# Mutating a nanobody against 4a-hydroxytetrahydrobiopterin dehydratase

Our target is 4a-hydroxytetrahydrobiopterin dehydratase from Bacterioplanes sanyensis.

Target sequence: MSDKLSDDAIQAALSTLPQWQQQMLQGVAALQKDFRFNDFASAMAFAQQVAKLADEHDHHPQLTITYGHVEVLWWSHDVNGISQRDVRLAELCEGL

Starting nanobody, numbered sequentially along the chain: QVQLQESGGGLVQAGSSLRLACAATGSDSIILIMGWYRQAPGKQRGMVAIIKLGGATEYADSVKGRFTISRDNAKNTVYLQMNSLKPEDTATYYCHARALPLDPAVPIASDYWGQGTQVTVSS

The two are predicted to dock like this:
Amino acid sequence: MSDKLSDDAIQAALSTLPQWQQQMLQGVAALQKDFRFNDFASAMAFAQQVAKLADEHDHHPQLTITYGHVEVLWWSHDVNGISQRDVRLAELCEGL
Amino acid sequence: QVQLQESGGGLVQAGSSLRLACAATGSDSIILIMGWYRQAPGKQRGMVAIIKLGGATEYADSVKGRFTISRDNAKNTVYLQMNSLKPEDTATYYCHARALPLDPAVPIASDYWGQGTQVTVSS
Repeated sequence: MSDKLSDDAIQAALSTLPQWQQQMLQGVAALQKDFRFNDFASAMAFAQQVAKLADEHDHHPQLTITYGHVEVLWWSHDVNGISQRDVRLAELCEGL
Repeated sequence: QVQLQESGGGLVQAGSSLRLACAATGSDSIILIMGWYRQAPGKQRGMVAIIKLGGATEYADSVKGRFTISRDNAKNTVYLQMNSLKPEDTATYYCHARALPLDPAVPIASDYWGQGTQVTVSS
């Protein structure tokens, strides 16, 4: 069972995650980043890479794809917030 | 505790080419990003080129079309092919890696730097 991160732990994690922020999703804290691309096809290709990563780790984000953008939100239902697993997946996204 | 070893620097004439290499060794980590940064005397260290484990690349505007970054993921080695070198490319070039420990209990990646290799381009 993953532990819910404290506000201080979230801020410490965010200090190492460029352009990620904490965002509230229907009252639940999530890690959020908007990834930018030159066109919709490139945004969709990135989203597919995130989906593959999510399936490999059996933990899935909210993805919103618009022209030139993919918004990625990581959060954990079982703790109603952000866990270490969300931080790790946000870090893994930075290698895509 | 990733260790980075650069090679390939030197003194060359303007218009020449050089190829830098950087091998990553050490701890059990996934190396998410590797790249090259450079610093000339009196200037701040700046990004030259990066390459992600997934293959995506980014270049500084001043080197686009002249420099090419590539990566051998099996060897954890990054290369910088530098063509059409100019005197303004003169700098110490530092290898960078961002690595995430394989231990899933450690969710935060760390940055590692090489010792630097000098590139000097004479006019």

Every structure and binding outcome here is a computed prediction, with no measurement behind it.

## Arginine 98 to lysine

We begin in the binder's CDR3 loop, where Arg98 forms a salt bridge with the target's Glu91 and a hydrogen bond to the backbone of Thr16. With lysine in its place, the design ranks higher. Both interactions survive, as suits another long, positive side chain, so the contacts do not explain the gain. This becomes our template, the best design so far, on which we build the next step.

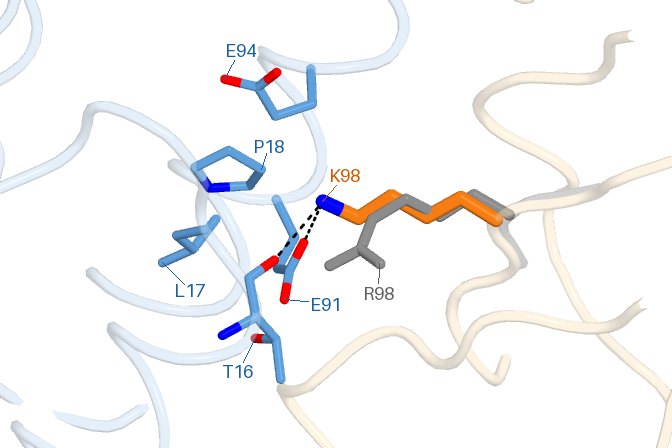
Arginine 98 to lysine near Thr16 and Glu91, with the old side chain gray, the new one orange and target residues blue. The close-ups each come from a single predicted structure, whose polar contacts are dashed; only those that persist from model to model count as bonds in the text.

## Proline 104 to aspartate

Further along CDR3, Pro104 only grazes the target's Arg88. Aspartate here is predicted to be deleterious. It does pack against Arg88, but the binder's Val106 loses its backbone hydrogen bond to that arginine. Proline may be holding the loop in a useful shape, and we keep it.

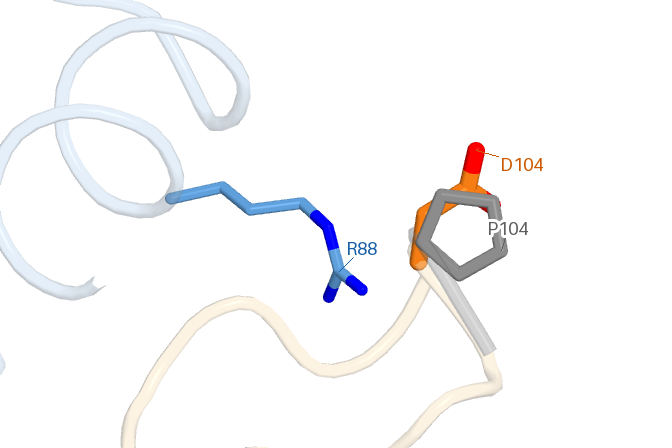
Proline 104 to aspartate, beside the target's Arg88.

## Proline 107 to tyrosine

Pro107, also in CDR3, rests on Gln84, Val87 and Arg88 along a target helix. The tyrosine variant is a better predicted binder. It retains those contacts and reaches the target's Leu5 too, probably because its larger ring covers more nonpolar surface. Tyr107 joins the template.

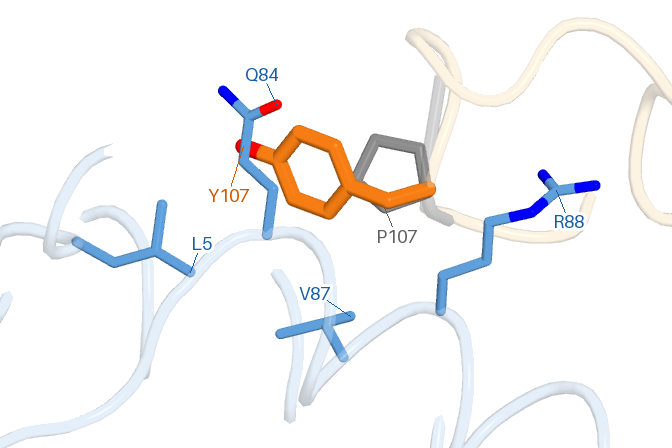
Proline 107 to tyrosine, with the target's Leu5, Gln84, Val87 and Arg88.

## Tyrosine 107 to glutamine

Now we exchange that tyrosine, lying across Leu5 and the helix, for glutamine. The design ranks far lower, and no reliable bound arrangement emerges. A flexible, polar side chain is presumably a poor substitute for a ring on this patch. Tyrosine stays.

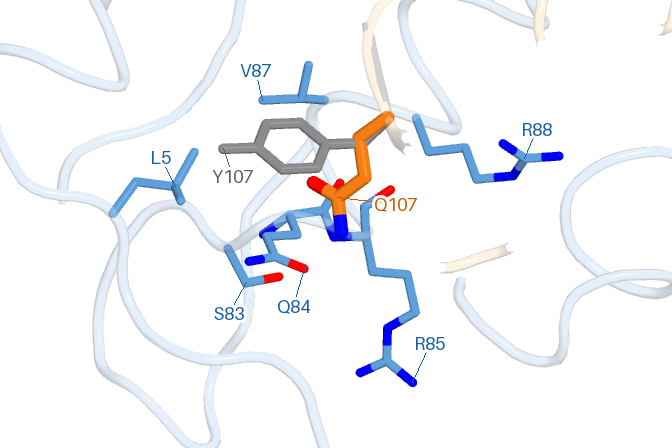
Tyrosine 107 to glutamine, overlaid on the template's pose near the target's Leu5, Gln84, Val87 and Arg88.

## Glycine 54 to leucine

Let's move to CDR2, where Gly54 makes a backbone-to-backbone hydrogen bond with the target's Gly95. Leucine is predicted to be roughly neutral. The bond persists, leucine packs against the target's Gln49 and Leu96, and the binder's Leu53 settles against Gly95. However, the binder's Lys52 loses its hydrogen bond to Glu94. Gains and losses may cancel, and the template is unchanged.

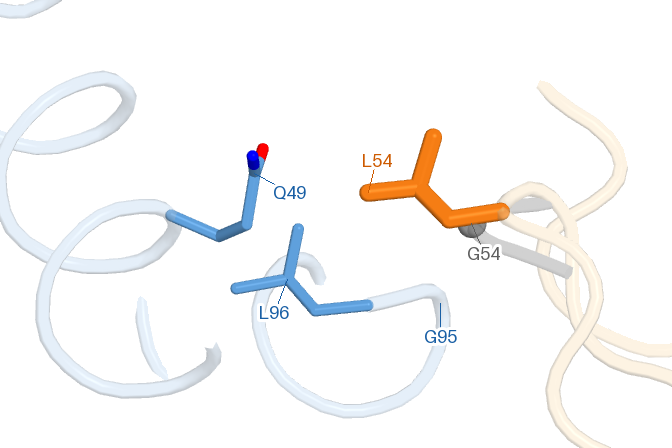
Glycine 54 to leucine, with the target's Gln49, Gly95 and Leu96.

## Alanine 56 to proline

Nearby in CDR2, Ala56 just brushes Leu96, the target's last residue. Changing it to proline leaves the ranking about where it was. The ring packs against Leu96, but that added contact seems too little to matter, so we retain alanine.

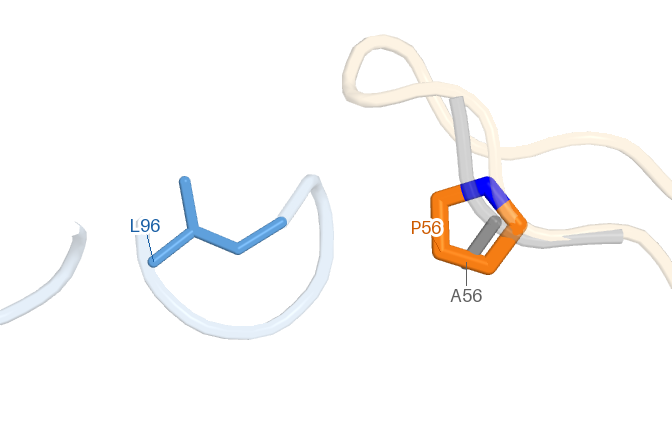
Alanine 56 to proline, next to the target's Leu96.

## Leucine 53 to glutamine and leucine 102 to phenylalanine

This step has two mutations. Leu53 in CDR2 hydrogen-bonds to the backbone of the target's Gly95, and Leu102 in CDR3 to Arg88, each through its own backbone. Together, the changes are predicted to be neutral. Both bonds remain, plausibly because neither requires a particular side chain. We carry neither mutation forward.

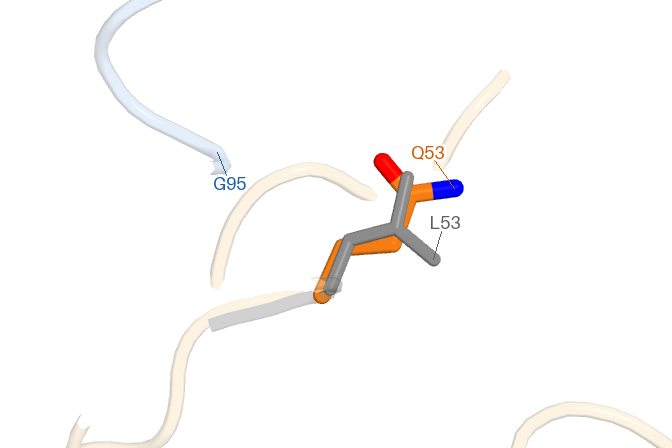
Leucine 53 to glutamine, beside the target's Gly95.

## Leucine 32 to histidine and glycine 54 to tryptophan

Leu32, in CDR1, sits against the target's Glu91, Leu92 and Gly95, while Gly54 bonds to the Gly95 backbone. With histidine and tryptophan in their places, we get a much poorer predicted binder, whose position on the target is uncertain. Histidine might spoil nonpolar packing, or tryptophan might be too bulky, but this step cannot separate the two. Both are dropped.

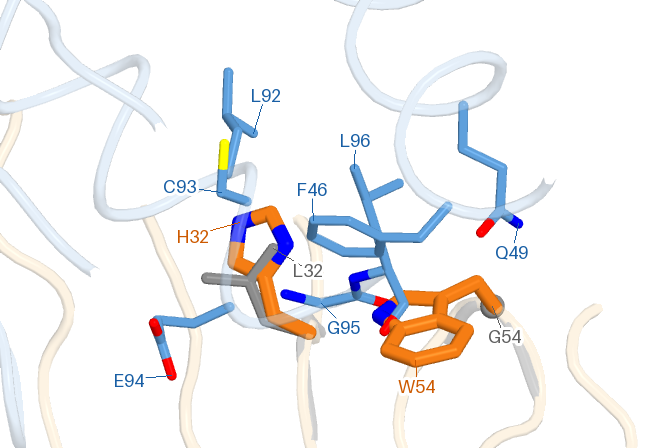
Leucine 32 to histidine and glycine 54 to tryptophan, overlaid on the template's pose near the target's Gln49, Leu92, Gly95 and Leu96.

## Lysine 52 to valine

Lys52, in CDR2, lies along the target's Glu94 and Gly95 and hydrogen-bonds to the Glu94 backbone. Valine is predicted to be strongly deleterious, and the complex can no longer be modelled with confidence. This short, branched side chain lacks lysine's reach and its charged tip, either of which could matter. The template keeps lysine.

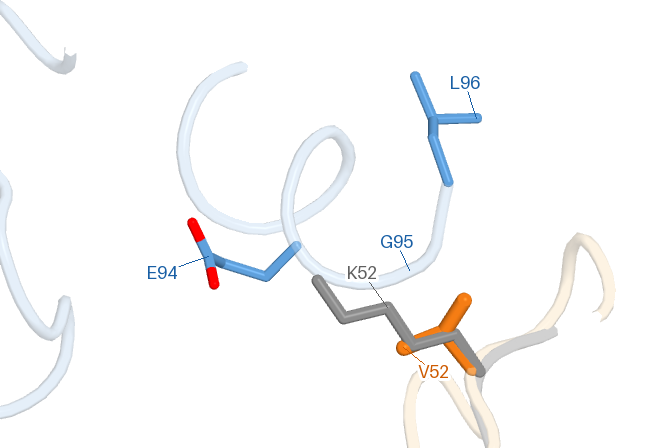
Lysine 52 to valine, overlaid on the template's pose by the target's Glu94, Gly95 and Leu96.

## Leucine 32 to arginine

We return to Leu32 and its contacts with Glu91, Leu92 and Gly95, and mutate it alone, to arginine. This variant ranks far lower, with no convincing placement on the target. Despite the glutamates nearby, the spot appears to prefer compact, nonpolar packing to a long, charged side chain. Leucine remains.

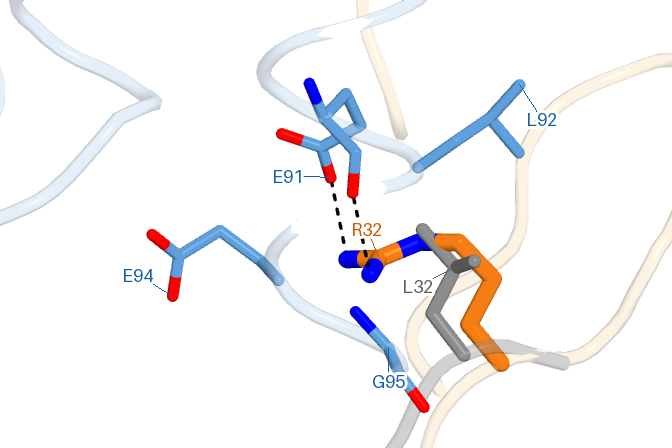
Leucine 32 to arginine, with the target's Glu91, Leu92, Glu94 and Gly95.

## Tyrosine 107 to arginine

Back in CDR3, Tyr107 covers the target's Leu5, Gln84, Val87 and Arg88. Arginine here makes a far poorer predicted binder, with no dependable pose. Size alone is evidently not enough, and a positive charge beside Arg88 may add to the cost of losing the ring. We stay with tyrosine.

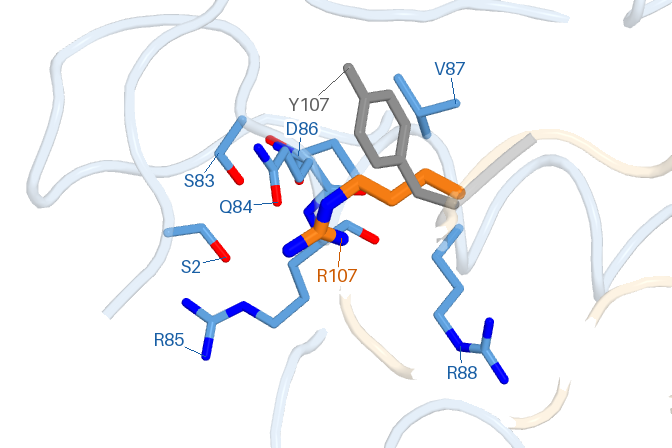
Tyrosine 107 to arginine, overlaid on the template's pose near the target's Gln84, Val87 and Arg88.

## Lysine 52 to isoleucine

Next, isoleucine replaces the lysine that packs on the target's Glu94 and Gly95 and bonds to the Glu94 backbone. The design ranks far below the template, and its docking is uncertain. Since a somewhat larger nonpolar group does not rescue what valine lost, the position probably favors a long, unbranched chain with a polar end. Lys52 is retained.

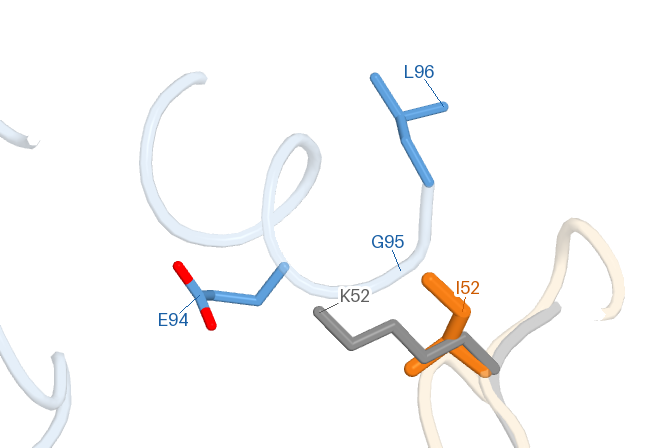
Lysine 52 to isoleucine, overlaid on the template's pose by the target's Glu94, Gly95 and Leu96.

## Tyrosine 107 to glycine

What happens if we mutate Tyr107 to glycine, removing the side chain that meets Leu5 and the helix? The change is predicted to be severely deleterious. Gly107 makes no consistent target contact, and the effects spread: the binder's Lys98 loses its salt bridge, Val106 loses its bond to Arg88, and Ile108 gives up the target's Ala13 while gaining Glu91. A ring at 107, whether proline or tyrosine, seems to help seat the whole loop. The template stands.

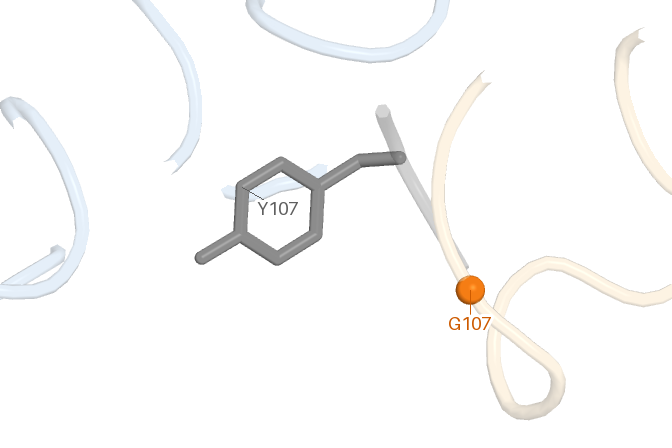
Tyrosine 107 to glycine, with the earlier binder overlaid on the new pose and no target residue close enough to draw.

## Glycine 54 to alanine and alanine 56 to arginine

Here we pair two CDR2 mutations, at Gly54, which bonds to the target's Gly95, and at Ala56, which skims Leu96. The combination ranks higher. Ala54 preserves the backbone bond and adds packing on Leu96, and the binder's Leu53 now packs against Gly95. Arg56 extends to the target's Phe37, Phe46 and Leu96 and hydrogen-bonds to Gln49. Arginine can lie against aromatic rings while its tip donates hydrogen bonds, which may suit this mixed surface. Neither mutation is tried alone, so they share the credit, and both enter the template.

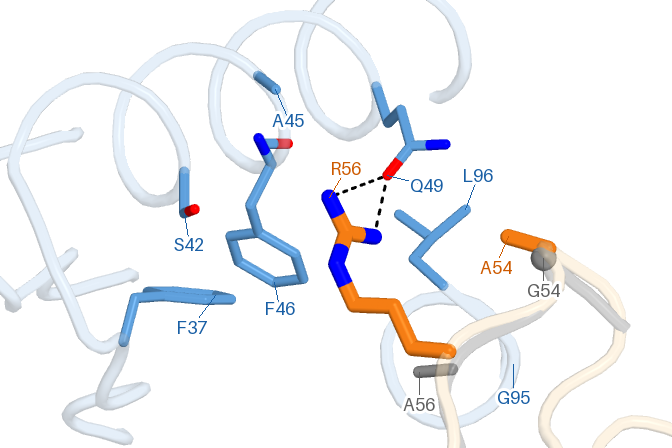
Glycine 54 to alanine and alanine 56 to arginine, with the target's Phe37, Phe46, Gln49, Gly95 and Leu96.

## Aspartate 103 to asparagine

Asp103, in CDR3, hydrogen-bonds to the target's Arg88 through its backbone. Asparagine ranks about the same. The bond is intact, suggesting that the negative charge contributes little, and we leave aspartate in place.

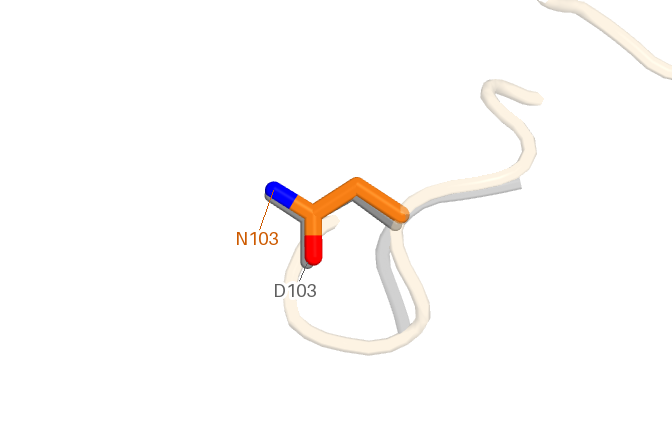
Aspartate 103 to asparagine, with no target residue close enough to draw.

## Alanine 54 to proline

The new Ala54 packs on the target's Leu96 and bonds to the Gly95 backbone. Proline in its place gives a poorer predicted binder. It touches Gln49 and Leu96, but the hydrogen bond disappears, as do the contacts of the binder's Leu32 with Glu91 and Leu53 with Gly95. The likely cause is proline's missing backbone NH, which glycine, leucine and alanine all have. We keep alanine.

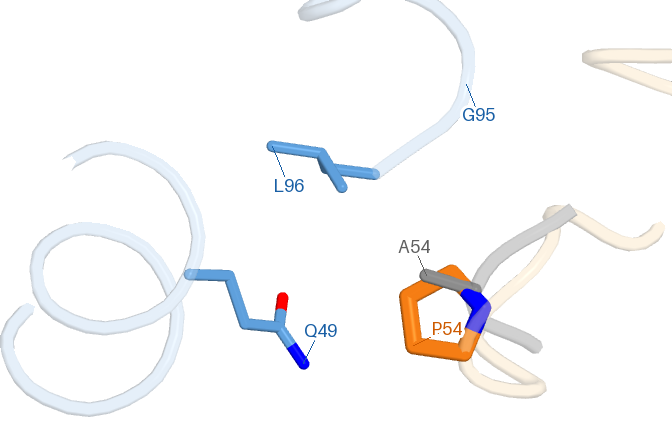
Alanine 54 to proline, with the target's Gln49, Gly95 and Leu96.

## Valine 106 to leucine

Val106 is another CDR3 residue whose backbone bonds to the target's Arg88. Leucine is predicted to be neutral. The bond holds, and the binder's Pro104 gains some packing on Arg88. The backbone again seems to do the work, and valine stays.

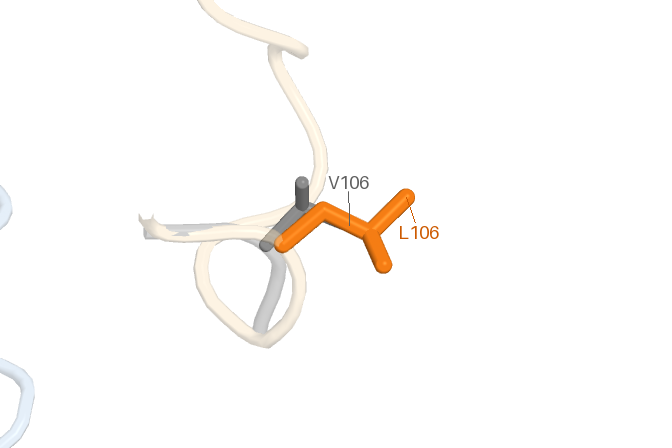
Valine 106 to leucine, with no target residue close enough to draw.

## The resulting design and what the target wants

Our best design carries Ala54, Arg56, Lys98 and Tyr107. It ranks far higher than the starting nanobody, and its interface is predicted with confidence.

Final sequence: QVQLQESGGGLVQAGSSLRLACAATGSDSIILIMGWYRQAPGKQRGMVAIIKLAGRTEYADSVKGRFTISRDNAKNTVYLQMNSLKPEDTATYYCHAKALPLDPAVYIASDYWGQGTQVTVSS

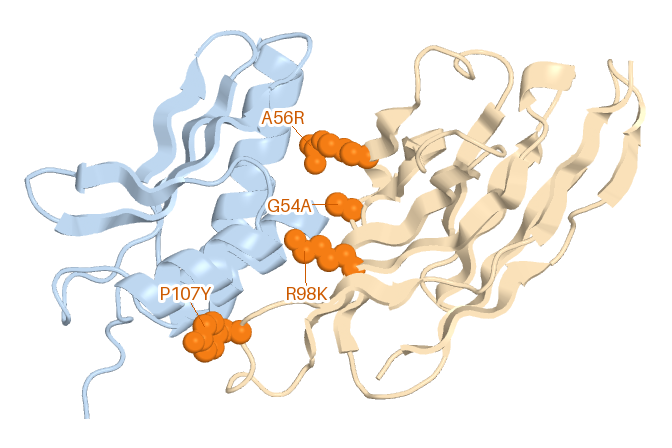
The final complex, with the target pale blue, the binder pale orange and side chains that differ from the start as orange spheres.

So what do the predictions favor? Chiefly, they favor a binder that follows the target's last helix from Gln84 to Gly95. In CDR3, that means a ring at 107, preferably tyrosine reaching Leu5, and lysine at 98 facing Glu91. Proline at 104 may shape the backbone that surrounds the target's Arg88. Leu100, Ile108 and Ala109 also pack against the target, though we have not varied them.

Near the target's C-terminus, the predictions favor leucine at binder position 32, lysine at 52, and alanine at 54 paired with arginine at 56, which reaches the target's Phe37, Phe46 and Gln49. Binder positions 53, 102, 103 and 106 work largely through their backbones and tolerate the substitutions tried.

The predictions argue most strongly against glutamine, arginine or glycine at 107, valine or isoleucine at 52, arginine at 32, and the pairing of His32 with Trp54. They also disfavor Asp104 and Pro54, each of which gains a contact but costs a backbone hydrogen bond.